Q: The target is a nucleotide-binding universal stress protein of the UspA family, from Propionibacterium.

Target sequence: MTYKRILVGVDGSEQATRAFHAACELAASQSASVHVVQVIDRDRLVRSPYGGGEEFYEHQVNRARENVAACLAEGRRLGIDVQGETISGSASLLLGRELPKEYEIDLIVLGSTGLSAVERLLLGSRSNYVLRNAPCDVLIVR

Starting minibinder: DDVSMEERDGIFIFEWKNKNGSYSFEAFSAEEAKEKRKKLGLPENINSAEDMMEFAEKLKEEQDQ

Computed backbone of the complex, before any changes:
């Protein structure tokens, strides 16, 4: 089984970091490229009950840009061909269908918390959506 | 217009804003950056923020054609 184009979902968590490094190990062994993506849900973030939603969203965008940049620097130090993106939208839809189709991804790598916002009982349903609907292999890193 | 470049421990991170509002990134080792600059007709060395911005702008021009 040979992968050539790996998609990694990140969010700044330790699980996402481990998922990123697992993707890099696979990429090194198979001469694959790695696409690093952090998805931001603008609608959820802007609807703050405290009225500062747009500033909070912009802060999260800047954090996501920093997270992706840090992954790219690390991936390049490891000798991996890496590219990155931050994008607004549904993490399940983007990581599970749209981005794999757009970038011709043949492996999706996610940390156990990378898709879920906090819903412990529903973690399986979001990962399950990706697993049921992804056009390629999925690796969940715990 | 919405392009930038930064360096992290000898790795150059090129960032640009896409038409849909997302941000894309590409990374270059120091050696790769020199090779790419040569192909773009730029001096090999990056010595200033202005040099980094010129590099980012040339990379964006290459992508937009």
């Amino acid at each position: 089984m040979t992968y050539k184009r790996i998609l990694v979902g990140v969010d700044g968590s330790e699980q996402a970091t481990r998922a990123f490094h697992a993707a890099c190990e696979l990429a090194a062994s198979q001469s694959a490229s790695v696409h690093v993506v952090q998805v931001i849900d603008r609608d959820r973030l802007v609807r703050s009950p405290y009225g500062g939603g747009e500033e909070f969203y912009e802060h999260q965008v800047n954090r996501a840009r920093e997270n992706v940049a840090a992954c790219l620097a690390e991936g390049r130090r490891l000798g991996i061909d890496v590219q990155g993106e931050t994008i607004s939208g549904s993490a399940s839809l983007l990581l599970g269908r749209e981005l794999p189709k757009e970038y011709e991804i043949d492996l999706i790598v996610l940390g156990s918390t990378g898709l879920s916002a906090v819903e412990r009982l529903l973690l399986g349903s979001r990962s399950n959506y990706v697993l049921r609907n992804a056009p390629c292999d999925v690796l969940i890193v715990r | 217009d919405d392009v930038s470049m930064e360096e992290r421990d000898g790795i150059f991170i090129f960032e640009w804003k896409n038409k849909n509002g997302s941000y894309s990134f590409e990374a270059f080792s120091a050696e790769e950056a020199k090779e790419k600059r040569k192909k773009l007709g730029l001096p090999e060395n990056i010595n200033s923020a202005e040099d980094m911005m010129e590099f980012a702008e040339k990379l964006k021009e290459e992508q937009d054609q």

A: None of these binders has been made or tested, so all structures and binding effects are predictions.

Q: What do p.Ala27Leu and p.Ser29Gln do in the binder's third strand?

A: The pair is disfavored by the calculation. Leu27 still touches target Leu72 and Arg76 but loses a backbone hydrogen bond to Arg76, which Gln29 now leans against. Despite new contacts elsewhere, binder Arg8 loses its salt bridge to target Glu66, and binder Ile13 leaves Leu72. The larger side chains may shift the fit.

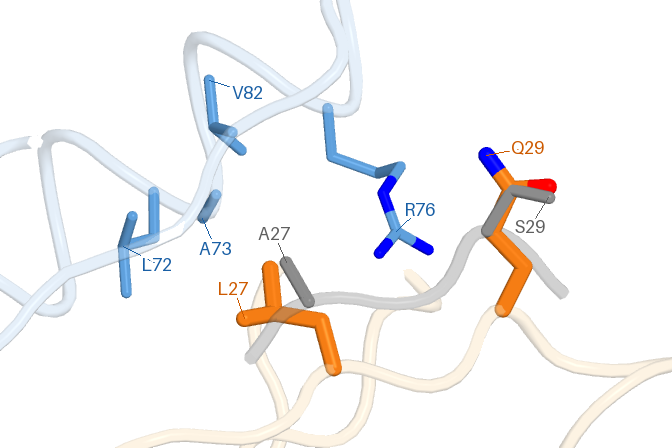
Substitutions p.Ala27Leu and p.Ser29Gln near target Leu72 and Arg76, with old side chains gray, new ones orange and target residues blue. The close-ups each come from a single predicted structure, whose polar contacts are dashed; the description keeps to bonds found in a majority of the models.

Q: And p.Arg8Gln, in the first strand?

A: It is strongly disfavored. Arg8 pairs with target Glu66 and lies across Ala69 and Ala73. Shorter, neutral glutamine keeps only Ala73, suggesting that both reach and positive charge matter.

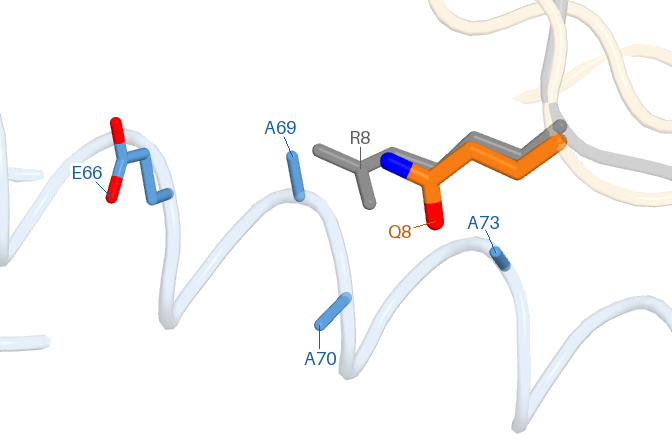
Substitution p.Arg8Gln beside target Glu66, Ala69 and Ala73.

Q: How does p.Glu26Gln fare in the third strand?

A: The calculation strongly disfavors it and finds no reliable placement for the binder. Glu26 only grazes target Leu72, so its contacts do not explain the cost of removing its charge.

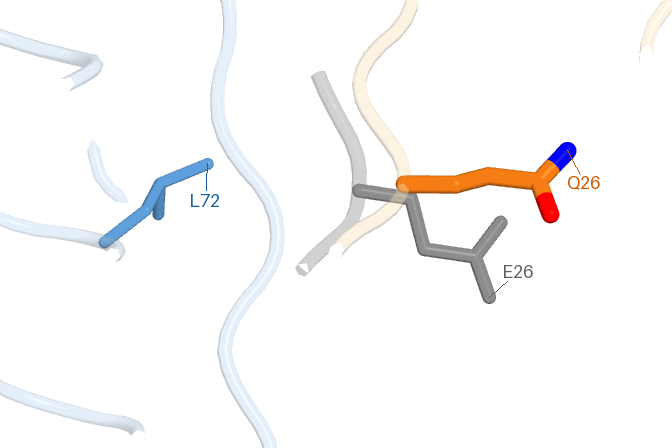
Substitution p.Glu26Gln overlaid on the earlier pose, near target Leu72.

Q: What about p.Asp1Ser at the N-terminus with p.Glu31Lys in the first helix?

A: This design is favored and becomes the working design. Neither position holds a lasting target contact, before or after. Binder Tyr23 gains contact with target Val61, while binder Ala27 loses its hydrogen bond to Arg76. The binder becomes less negative, but the cause of the gain is unclear.

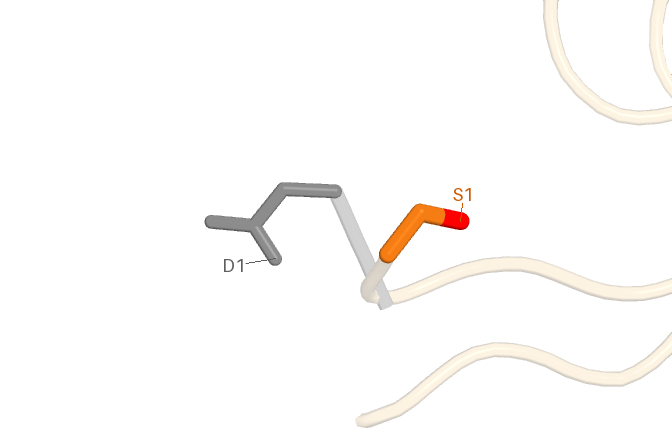
Substitution p.Asp1Ser, with the old binder overlaid on the new pose and no target residue nearby.

Q: What happens with p.Ala30Pro in that helix?

A: It is disfavored, although binder Ala27 regains its hydrogen bond to target Arg76. Neither residue at position 30 engages the target; proline may constrain the local backbone awkwardly.

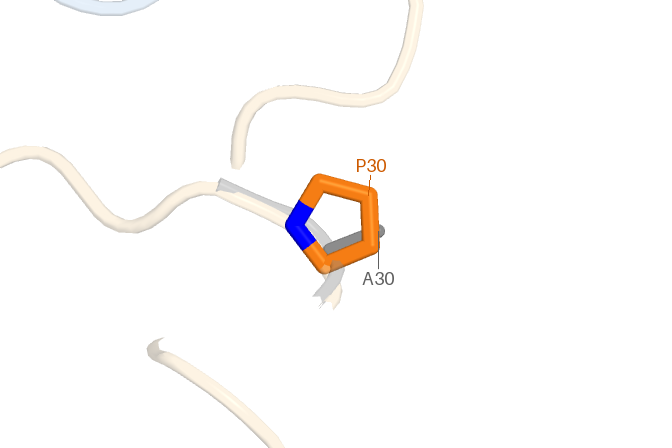
Substitution p.Ala30Pro, with no target residue nearby.

Q: And p.Asn47Lys in a loop, with p.Lys58Ala in the second helix?

A: The calculation favors the pair, and both join the working design. Both sites lie off the interface, and no contacts change. Alanine suits helices and might steady the fold, but neither substitution can be credited separately.

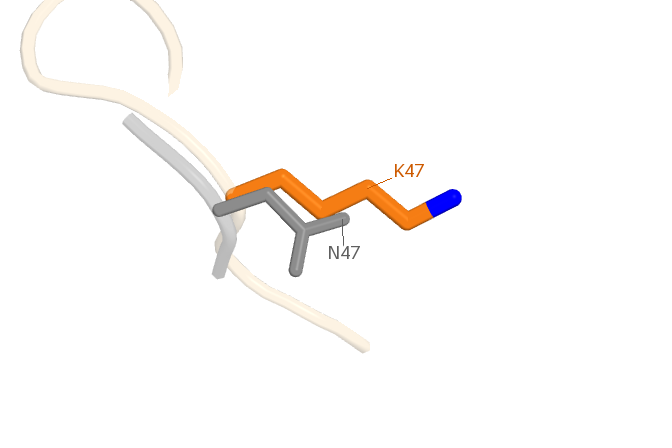
Substitution p.Asn47Lys, away from the target.

Q: What comes of p.Asp9His, in the loop after the first strand, with p.Ser29Lys?

A: Together they are strongly disfavored, leaving the binding pose uncertain. In the working design, Asp9 has no persistent partner and Ser29 just brushes target Arg76. Removing an acid and adding a base near target Arg76 and Arg77 may be electrostatically costly.

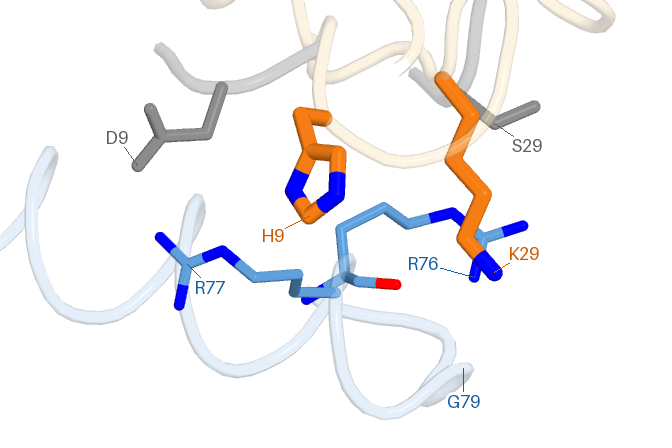
Substitutions p.Asp9His and p.Ser29Lys overlaid on the earlier pose, near target Arg76 and Arg77.

Q: How does p.Ala27Val compare?

A: The calculation disfavors it. Valine keeps alanine's contacts with target Leu72 and Arg76, and binder Tyr23 adds a hydrogen bond to target Thr86. However, binder Ile11 loses target Arg77 and binder Ile13 loses Leu72. As with leucine, extra bulk may push neighbors off the target helix.

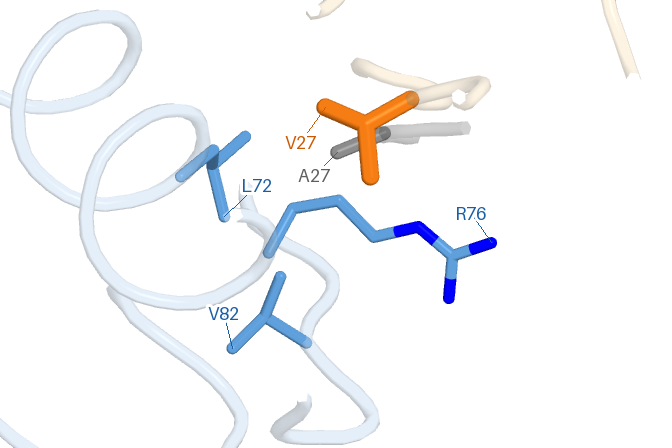
Substitution p.Ala27Val among target Leu72, Arg76 and Val82.

Q: What about p.Glu15Ile in the second strand with p.Phe25Leu in the third?

A: This design is heavily disfavored. Isoleucine cannot replace Glu15's salt bridge to target Arg65. Phe25's ring spans the target's helix and neighboring strand; leucine keeps Val68, Ala69, Glu85 and the backbone hydrogen bond with Gly84, but loses Arg65, Leu72 and Thr86. Either loss could be responsible.

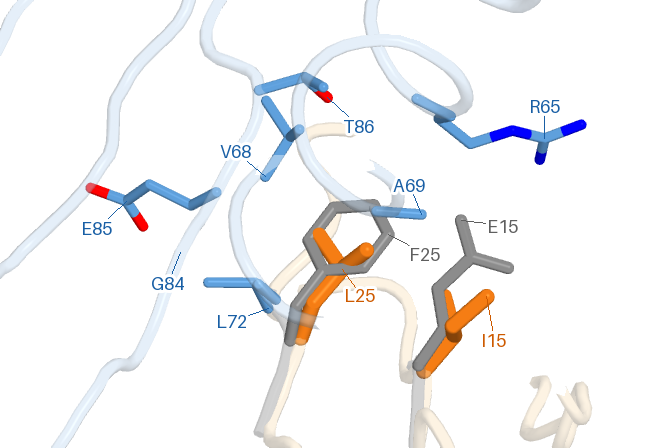
Substitutions p.Phe25Leu and p.Glu15Ile facing target Arg65, Val68, Leu72 and Gly84.

Q: And p.Tyr23Lys, in the third strand?

A: It is strongly disfavored, with no dependable pose. Tyr23 rests against target Val61 and Arg65 while its backbone pairs with Thr86. Lysine removes the ring and brings positive charge near Arg65, probably a poor match.

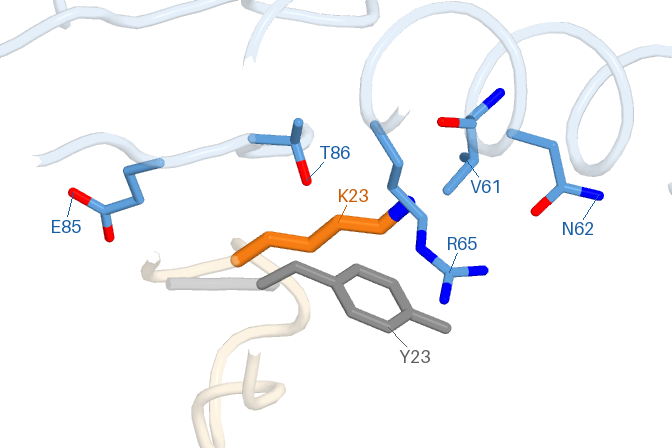
Substitution p.Tyr23Lys overlaid on the earlier pose, near target Val61, Arg65 and Thr86.

Q: What does p.Ala49Pro do in the second helix?

A: The calculation is essentially indifferent, so the working design keeps alanine. Neither residue engages the target, and proline is often tolerated near a helix's start.

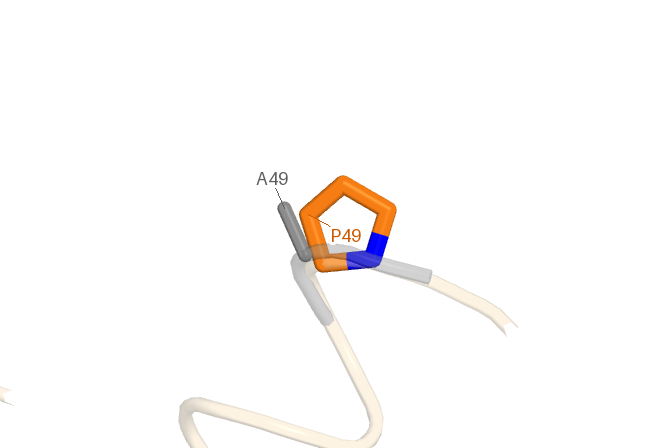
Substitution p.Ala49Pro, away from the target.

Q: How do p.Tyr23Asn and p.Glu26Leu fare?

A: They are strongly disfavored, and the binder cannot be placed reliably. Small, polar asparagine probably cannot cover target Val61 and Arg65 as tyrosine does. Replacing Glu26 is also costly on its own with glutamine, so both substitutions are suspect.

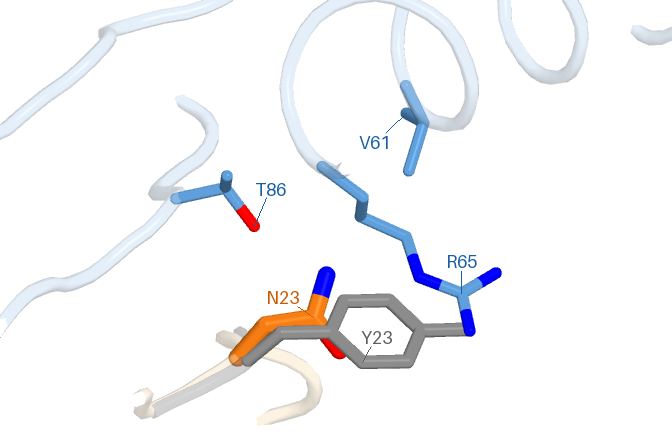
Substitution p.Tyr23Asn overlaid on the earlier pose, near target Val61, Arg65 and Thr86.

Q: And p.Glu15Asp with p.Phe25Glu?

A: The calculation strongly disfavors them and yields no trustworthy pose. Aspartate keeps the charge but may fall short of target Arg65. Glutamate replaces Phe25's ring with a charge against greasy target Val68 and Leu72, where burial would be expensive.

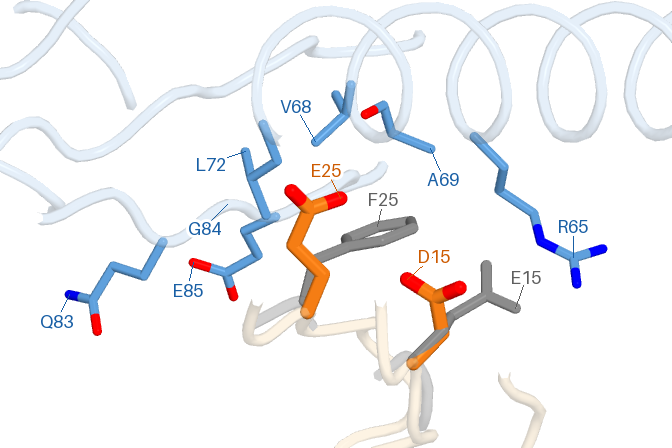
Substitutions p.Phe25Glu and p.Glu15Asp overlaid on the earlier pose, near target Arg65, Val68 and Leu72.

Q: What if p.Ala27Val comes with its strand neighbor p.Phe28Leu?

A: That combination is disfavored. Val27 still meets target Leu72 and Arg76, Leu28 gives up phenylalanine's faint contact with Arg76, and binder Ile13 again leaves Leu72. Valine alone is disfavored too, so it may account for the result.

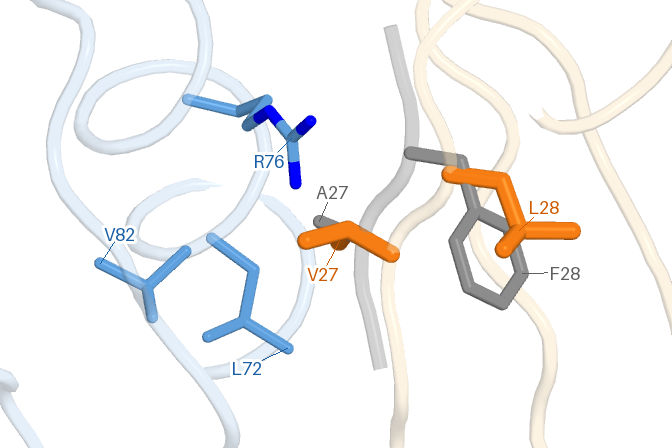
Substitutions p.Ala27Val and p.Phe28Leu near target Leu72, Arg76 and Val82.

Q: What about p.Ile13Phe in the second strand with p.Ser22Asn in the third?

A: The pair is strongly disfavored, and its pose is unresolved. Ile13 fits against target Ala69, Leu72 and Ala73, and Ser22 against Ile87. Both replacements are larger, and either might crowd the interface.

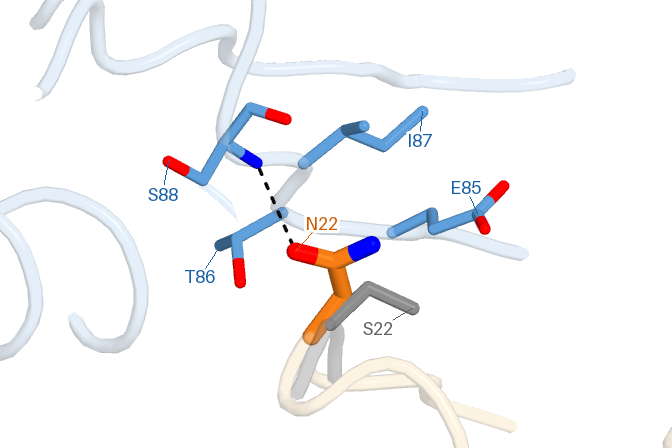
Substitution p.Ser22Asn beside target Thr86 and Ile87.

Q: And p.Tyr23Trp with p.Phe25Asp?

A: The calculation strongly disfavors this design, with no credible docking. Tryptophan offers target Val61 and Arg65 a larger ring, while aspartate trades Phe25's broad nonpolar contact for a charge. Aspartate seems the likelier problem, but tryptophan's own effect is unknown.

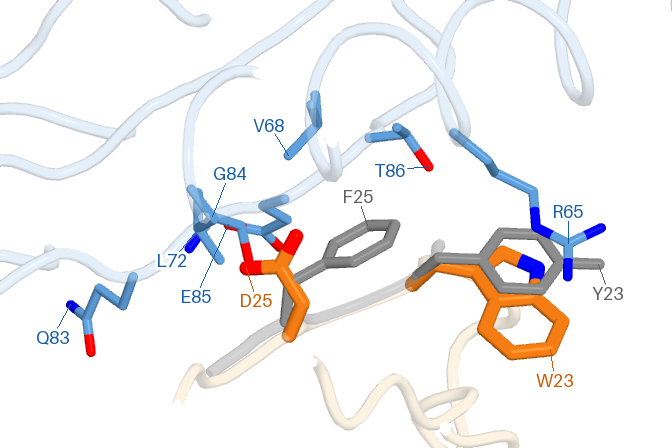
Substitutions p.Phe25Asp and p.Tyr23Trp overlaid on the earlier pose, near target Arg65, Val68, Leu72 and Thr86.

Q: How about p.Glu15Leu with p.Ser29Trp?

A: These are strongly disfavored, leaving the placement in doubt. Leucine cannot form Glu15's salt bridge with target Arg65, and tryptophan adds bulk where serine only skims target Arg76. Their effects cannot be separated.

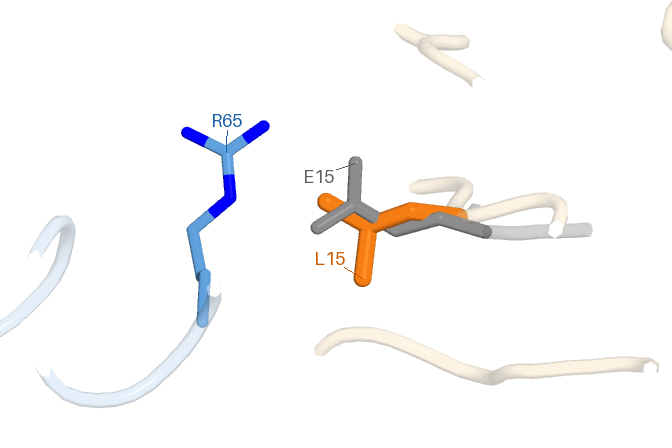
Substitution p.Glu15Leu overlaid on the earlier pose, near target Arg65.

Q: What does p.Trp16Arg do in the second strand?

A: It is favored by the calculation and enters the working design. Neither side chain holds onto the target, and the only contact change is that binder Ile13 loses target Ala69. The interface does not explain the gain.

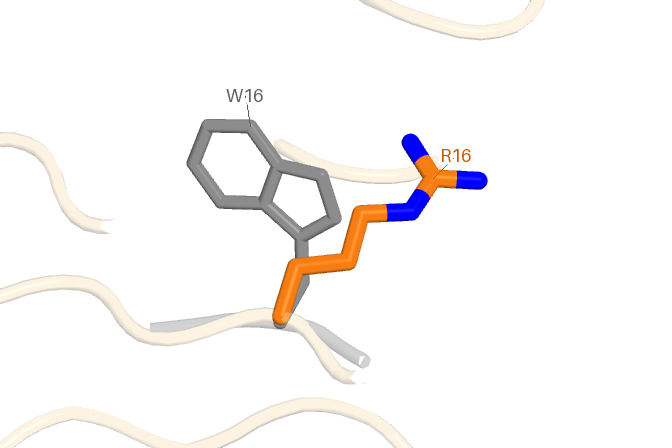
Substitution p.Trp16Arg, with no target residue nearby.

Q: Which design is best overall?

A: The one carrying p.Asp1Ser, p.Trp16Arg, p.Glu31Lys, p.Asn47Lys and p.Lys58Ala. It is strongly favored over the start and has a confidently predicted interface, though all these substitutions lie outside it.

Final sequence: SDVSMEERDGIFIFERKNKNGSYSFEAFSAKEAKEKRKKLGLPENIKSAEDMMEFAEALKEEQDQ

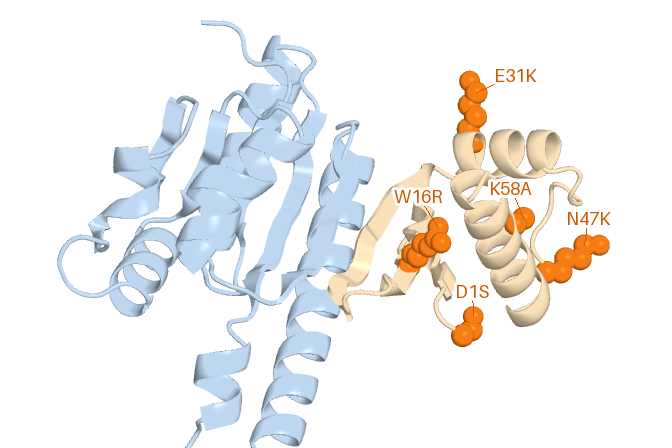
The final complex, with the target pale blue, the binder pale orange and side chains that differ from the start as orange spheres.

Q: What does this target want from a binder?

A: The predictions favor a strand that pairs with the backbone of target Gly84 and Thr86 and presents aromatic side chains: binder Phe25 over target Val68 and Leu72, and binder Tyr23 against target Val61 and Arg65. Binder Ile11 and Ile13 add nonpolar cover around target Ala73, while small Ala27 fits beside target Leu72 and Arg76, and Ser22 beside target Ile87.

Around this core, the modelled interface uses long, complementary charges: binder Arg8 with target Glu66, binder Glu15 with target Arg65, and binder Glu32 with target Arg76. Only Arg8 is probed alone; Glu15 always changes alongside another residue, and Glu32 never changes.

The predictions argue against losing the rings at binder positions 23 and 25, enlarging Ala27, neutralizing Arg8 or Glu26, or placing proline at 30. They favor preserving the binding face and exploring away from it, where the favored designs all make the binder less negative or leave its net charge unchanged.